Engineer: A lysine on one strand of the target, a DUF1573 domain-containing protein from Kiritimatiellota, sits surrounded by my nanobody's CDR3 loop.

Target sequence: MMKRMVFLLAALLLPMLGKAVQGYKLVCDAPVYNFGTVDQTAVITNVFILRNEGDLTFPFKYIHTSCGCTKGRLEKRMIGPGEEVKLTAVYKAKNRSGRQKKSLRVIPMDSAEPAIVLYLEGFVNAP

Starting nanobody: QVQLVESGGGSVQAGGSLRLSCAASGNTSGLQVRGWFRQGPGKEREGVASIFLRDGSTYYTDSVKGRFTISQDNAKNTIYLQMNSLKPEDTAMYFCAGDDFTFYFPLSEEAYDYWGRGTQVTVSS

Predicted starting complex, target first:
């Protein structure tokens, strides 16, 4: 006796349990930057290219980072539909060691939820 | 290049008030966040208050909440720290700081690249 109906039912439930659309949609082709292995003297800078693929303007508020060692700057406050913008991220390895994964959460004016999360990751040598 | 200059320090009795100012000059158009830090005798420098210039959001260390107020005057490129109900433990060299970037932990000194030379505040009992 076959359970084939179970597979068909599961396939029908997979699509579109998605989130509410916010009208803007920030995307980044390379949202994780791996800085490899560095010493504690390192200051890592990366530029992320963000694009608004939504049909409403993104109203940037600030970048929320996971530590004081990490900071970010978005090039513009208002990112129109189809527009690309640069986000500069800086990570300071001082007083860190081991595996690192630091987040930059891009926060809009109209929500506490990030529109996109970016990462700097790598390994910092012990002293 | 940004230069930061503090003023308004001095000596005051416990319970008194002082207002610190920090003027910014040079290429100030990029500043996103500014703050006040302090270093007491034999202590590490600690964050006191900070302000994100774009939206005016403020942050305070717990020991100064309700007593200290950070504010900004963007036309003068100046931030202030109003210090009320001063206590002897507020005695410190006070530094202003600034940065062109934003971050969540605005009382963490390691994120700030611009610093003033400091102004002394002495609170006597």
């Amino acid at each position: 006796m076959m359970k084939r109906m179970v597979f068909l039912l599961a396939a029908l439930l997979l699509p579109m349990l998605g989130k509410a659309v916010q009208g803007y949609k920030l995307v980044c082709d390379a949202p994780v930057y791996n800085f490899g292995t560095v010493d504690q003297t390192a200051v890592i800078t990366n530029v992320f290219i963000l694009r608004n693929e939504g049909d409403l303007t993104f109203p940037f508020k600030y970048i929320h980072t996971s530590c004081g060692c990490t900071k970010g700057r978005l090039e513009k406050r208002m990112i129109g539909p189809g527009e690309e913008v640069k986000l500069t991220a800086v990570y300071k390895a001082k007083n860190r060691s081991g595996r690192q994964k630091k987040s930059l959460r891009v926060i809009p004016m109209d929500s506490a939820e990030p529109a996109i999360v970016l990462y700097l990751e790598g390994f910092v040598n012990a002293p | 290049q940004v230069q930061l200059v503090e003023s308004g320090g001095g000596s005051v009795q416990a319970g008194g008030s002082l207002r610190l100012s920090c003027a910014a000059s040079g290429n100030t158009s990029g500043l996103q966040v500014r703050g006040w830090f302090r270093q007491g005798p034999g202590k590490e420098r600690e964050g006191v208050a900070s302000i994100f210039l774009r939206d005016g959001s403020t942050y305070y260390t717990d020991s100064v909440k309700g007593r200290f107020t950070i504010s900004q005057d963007n036309a003068k490129n100046t931030i202030y720290l109003q210090m009320n109900s001063l206590k002897p433990e507020d005695t410190a060299m006070y530094f202003c700081a600034g940065d062109d970037f934003t971050f969540y932990f605005p009382l963490s000194e390691e994120a700030y690249d611009y610093w003033g030379r400091g102004t002394q505040v002495t609170v006597s009992s």

Analyst: That is target K71, numbering each chain sequentially rather than by an antibody scheme. Binder residues D99, F101, F103, A111 and D113 all touch it. Every structure and outcome here is a computed prediction, untested by experiment.

Engineer: Take each mutant against the parent sequence, the best design so far. Does F101D make the nanobody a weaker binder?

Analyst: Yes, it is predicted to be much weaker. In CDR3, F101 lies against target K71, G72, R73, T88 and V90, while the mutant has no reliable pose. Aspartate probably covers too little of that patch and is costly to bury, even beside positive residues.

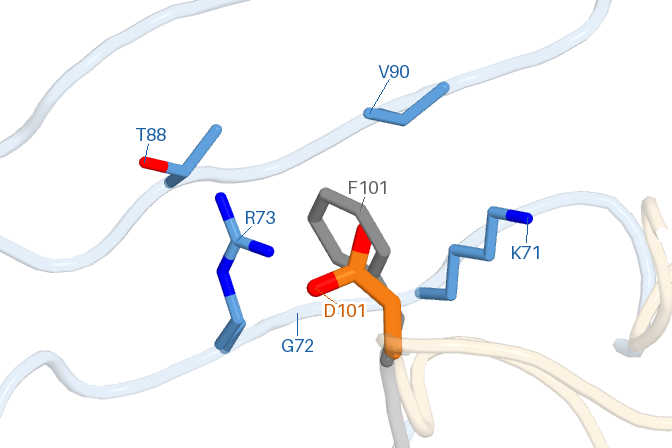
F101D laid onto the parent's pose, with the old side chain gray, the new one orange, and target K71, G72, R73, T88 and V90 blue. Each close-up shows one of several predicted models, with close polar atoms joined by dashes; the text goes by what most predictions agree on, which may be fewer bonds.

Engineer: Assess whether A111D damages binding.

Analyst: It does; predicted binding suffers badly. The backbone of A111 hydrogen-bonds to target K71, and the mutant cannot be placed with confidence. A larger, charged side chain may crowd this spot or repel the binder's nearby acidic residues.

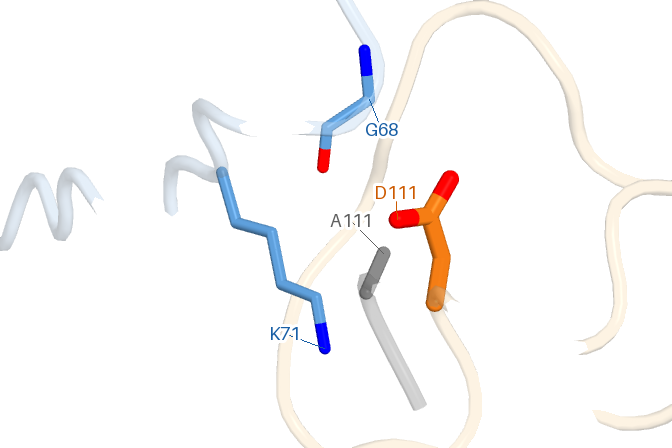
A111D with target G68 and K71.

Engineer: Does binding survive F101Y with Y104G intact?

Analyst: No, it is predicted to weaken, and the pose becomes uncertain. Tyrosine adds a hydroxyl to the ring lying on the target's strands, while glycine removes the ring resting on target H64 and may loosen CDR3. Either edit could be responsible.

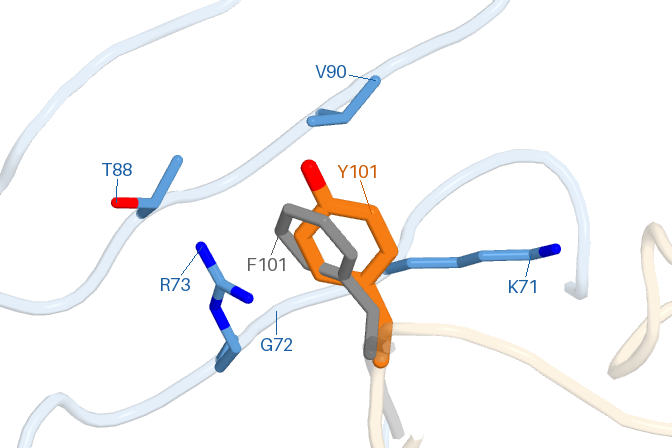
F101Y with target K71, G72, R73, T88 and V90.

Engineer: Does T102F with Y104H do anything to binding at all?

Analyst: Not really, the pair is predicted to be neutral, so the parent sequence stays. T102 hydrogen-bonds to target G72 through both backbone and side chain; F102 trades that for contact with target Y62. H104 still meets target H64 and also reaches Y62. The new packing may offset the lost bonds.

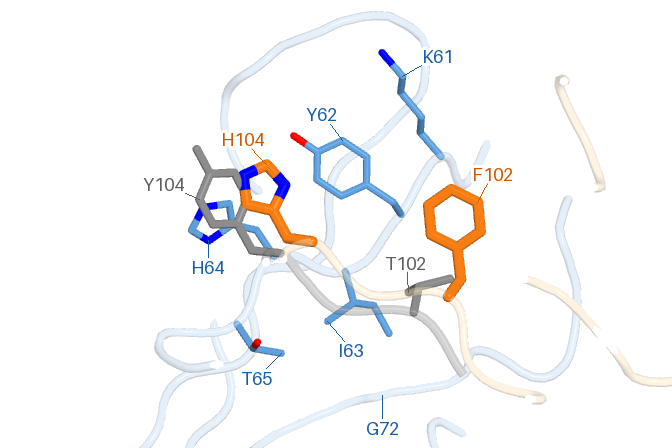
T102F and Y104H with target K61, Y62, I63, H64, T65 and G72.

Engineer: F103M: keep or toss, binding-wise?

Analyst: Toss; modelled binding worsens. F103 leans on target K71, and the methionine mutant has no dependable pose. A flat ring may support the lysine's hydrocarbon stem better than a flexible chain can.

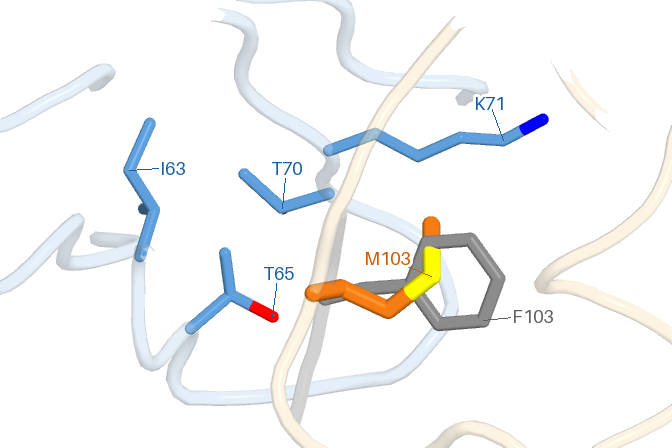
F103M with target I63, T65, T70 and K71.

Engineer: Is D113R a gain-of-affinity edit?

Analyst: No, it sharply reduces predicted affinity. D113 forms salt bridges with target K71 and K92. Arginine would face both lysines with a positive charge, a likely reason that no convincing complex emerges.

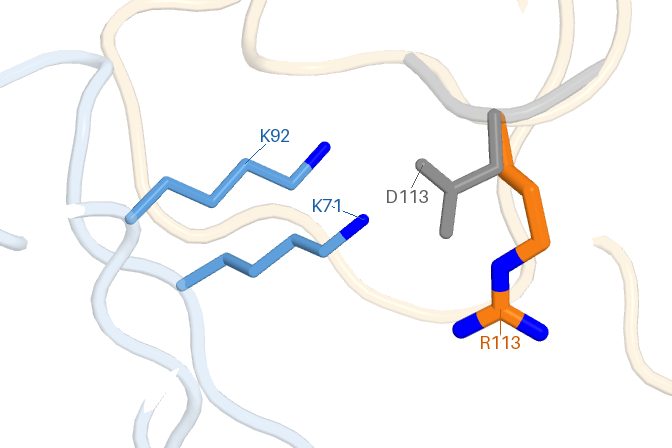
D113R laid onto the parent's pose, with target K71 and K92.

Engineer: Does S108Y with D113E make this a weaker binder?

Analyst: Yes, weaker in the prediction, with the pose unresolved. S108 in CDR3 only grazes target G68, and tyrosine adds considerable bulk there. Glutamate retains the charge that pairs with target K71 and K92 but reaches farther. Either bulk or reach could be the trouble.

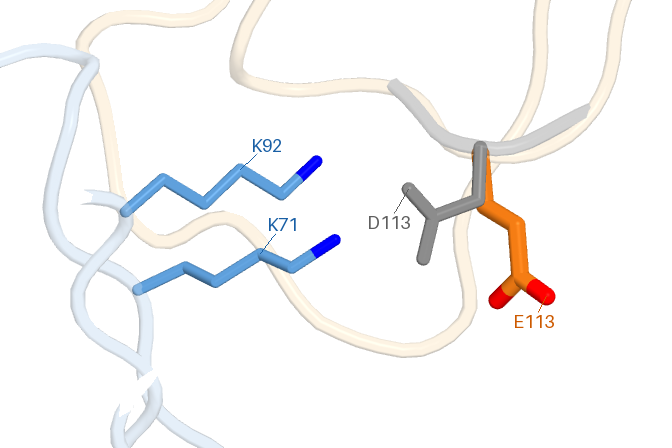
D113E laid onto the parent's pose, with target K71 and K92.

Engineer: Assess whether D55A with D99T damages binding.

Analyst: It does; computed binding suffers greatly, leaving no trustworthy pose. D55 in CDR2 merely brushes target K61, whereas D99 in CDR3 lies against target K71 and forms a salt bridge with it. Losing that bridge seems the likelier cause, though the edits are not separated.

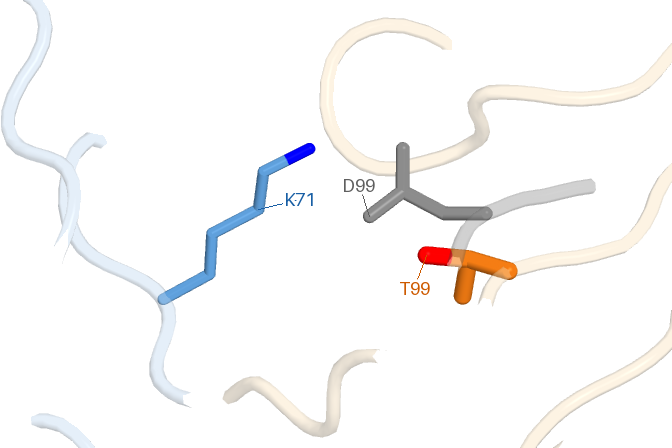
D99T with target K71.

Engineer: Does binding survive F105V with D113K intact?

Analyst: No, it is expected to weaken, and the mutant's placement is unclear. F105 covers the target loop at S66, C67 and G68, where valine would offer less surface. Lysine reverses the charge facing target K71 and K92. Repulsion is plausible, but the contacts don't explain why this pair costs less than D113R.

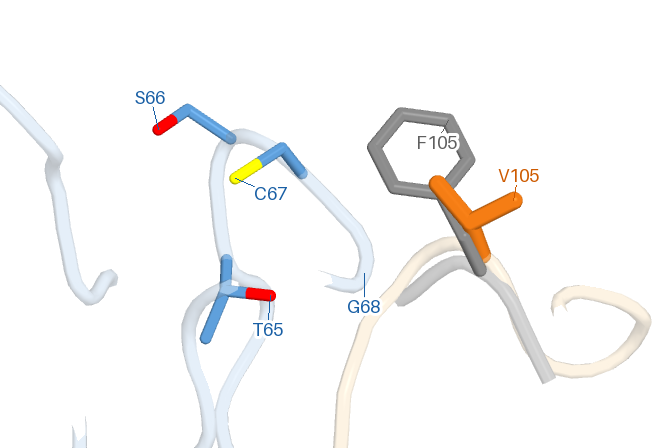
F105V with target T65, S66, C67 and G68.

Engineer: Does T102Y do anything to binding?

Analyst: Yes, it strengthens predicted binding, and this mutant becomes the parent sequence. Tyrosine gives up threonine's side-chain hydrogen bond to target G72 but retains the bond between the backbones, and its ring settles against target F60, Y62 and I63. Broader packing with the backbone still anchored probably explains the gain. The earlier F102, in company with Y104H, reaches only Y62 and lacks that anchor.

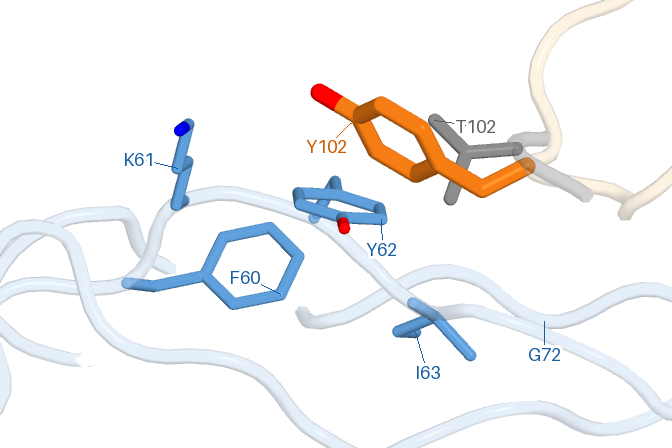
T102Y with target F60, K61, Y62, I63 and G72.

Engineer: D99W: keep or toss?

Analyst: Toss; predicted binding is far worse, with no credible pose. Tryptophan cannot replace the salt bridge to target K71, and its bulk may crowd the site. Both mutants lacking this aspartate fare badly, suggesting that its charge matters.

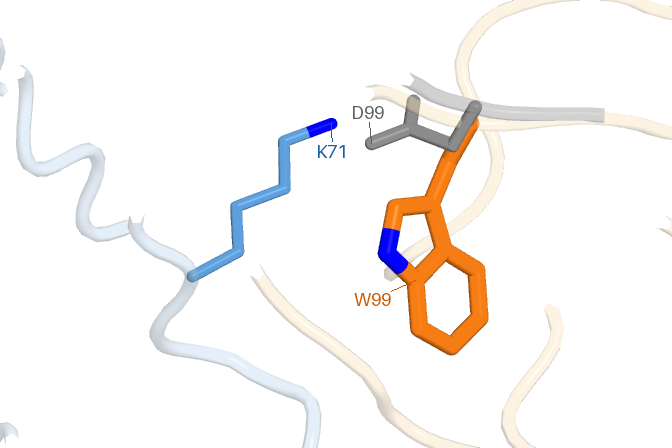
D99W laid onto the parent's pose, with target K71.

Engineer: Is F101L a gain-of-affinity edit?

Analyst: No, modelled affinity falls steeply. F101 spans the target's strands from K71 and R73 across to T88 and V90, and the leucine mutant finds no assured fit. Leucine is hydrophobic too, so the ring's size and flatness appear important.

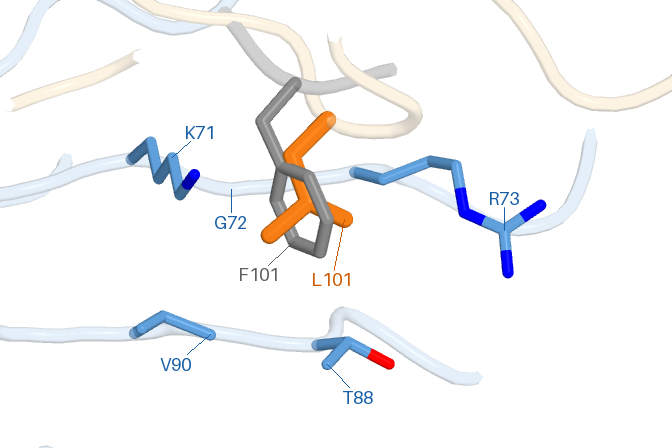
F101L with target K71, G72, R73, T88 and V90.

Engineer: Does D100N with F105P make this a weaker binder?

Analyst: No, it is predicted to be a far stronger one, and both edits join the parent sequence. Before these CDR3 edits, D100 forms a salt bridge with target R73; N100 hardly touches it. F105 has no steady contact in the T102Y mutant, and P105 just skims target G68.

The new contact is next door, where the backbone of binder Y104 hydrogen-bonds to that of target G68. Proline may hold the loop in a shape that suits this bond, but neither edit can be credited alone.

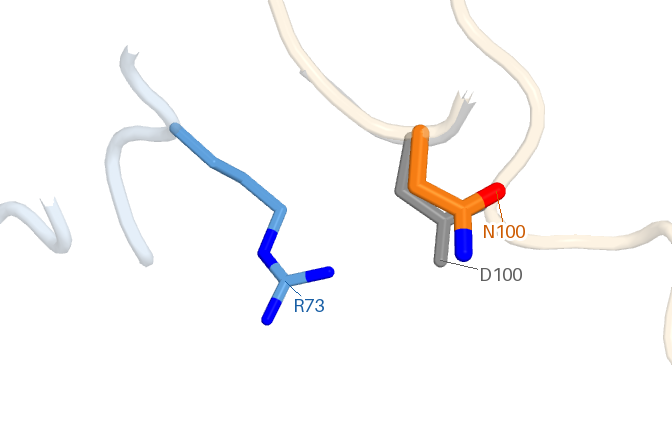
D100N with target R73.

Engineer: Assess whether D55S with F103Y damages binding.

Analyst: It does; predicted binding suffers severely. Binder position 55 stays at the fringe, near target K61 and now R77. The ring at 103 leaves target K71 for C67 and G68, and binder Y104 loses its backbone bonds to target T65 and G68.

Binder G30, Q32 and N100 gain contacts with target R73, and binder R54 no longer sits close to the like charge of target R77, yet these changes evidently don't compensate. The added hydroxyl may displace the loop, although D55S could contribute.

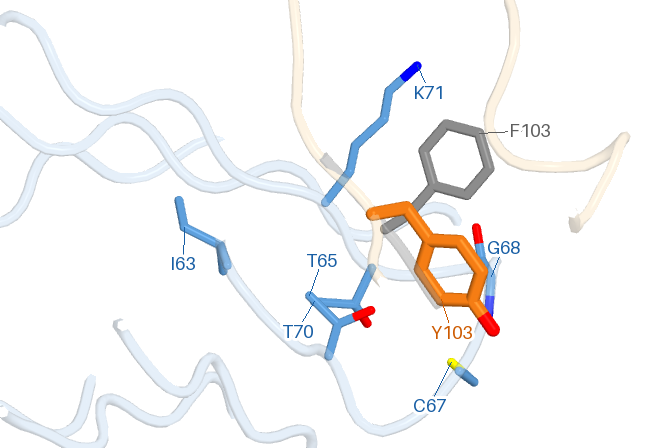
F103Y with target I63, T65, C67, G68, T70 and K71.

Engineer: Does binding survive F101I intact?

Analyst: No, computed binding weakens drastically, and the pose is in doubt. Isoleucine branches near the backbone and probably cannot lie flat over target G72 and its neighbours as phenylalanine does, consistent with the leucine result.

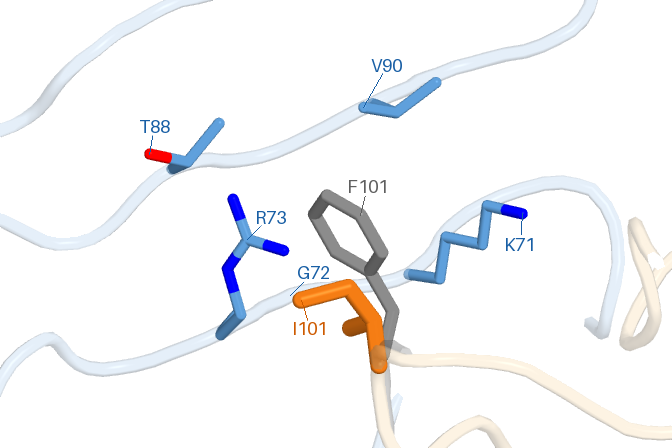
F101I laid onto the parent's pose, with target K71, G72, R73, T88 and V90.

Engineer: Which design comes out best overall?

Analyst: The one carrying D100N, T102Y and F105P. It is predicted to bind far better than the start, with a confidently modelled interface.

Final nanobody: QVQLVESGGGSVQAGGSLRLSCAASGNTSGLQVRGWFRQGPGKEREGVASIFLRDGSTYYTDSVKGRFTISQDNAKNTIYLQMNSLKPEDTAMYFCAGDNFYFYPPLSEEAYDYWGRGTQVTVSS

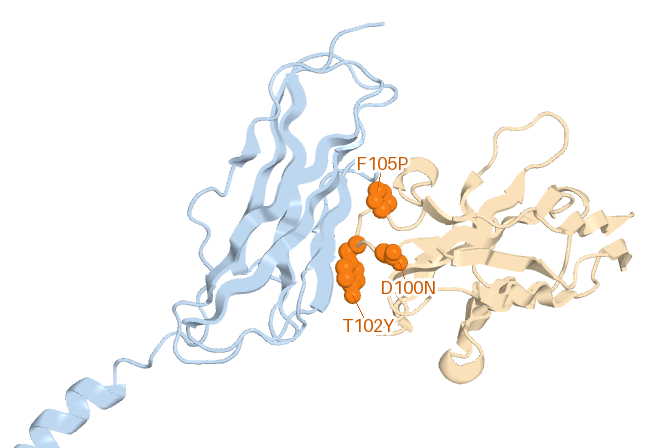
The final complex, with the target pale blue, the binder pale orange, and the side chains from D100N, T102Y and F105P as orange spheres.

Engineer: What does this target want from a binder?

Analyst: The predictions favor a CDR3 that surrounds target K71 with short acids and flat rings: D99 and D113 for salt bridges, the latter also reaching target K92, and F101 and F103 for packing. Position 111 is best left as a small alanine. Binder E110 pairs with target R96, though no mutant tests it.

They also favor tyrosine at 102, covering target F60, Y62 and I63 while its backbone holds G72, and N100 together with P105, which accompany the backbone bond from binder Y104 to target G68. Avoid positive charge at 113, loss of the acid at 99, aspartate at 101 or 111, and non-aromatic replacements for either phenylalanine. Even tyrosine at 101 or 103, or glutamate at 113, looks risky, though each appears only alongside another edit.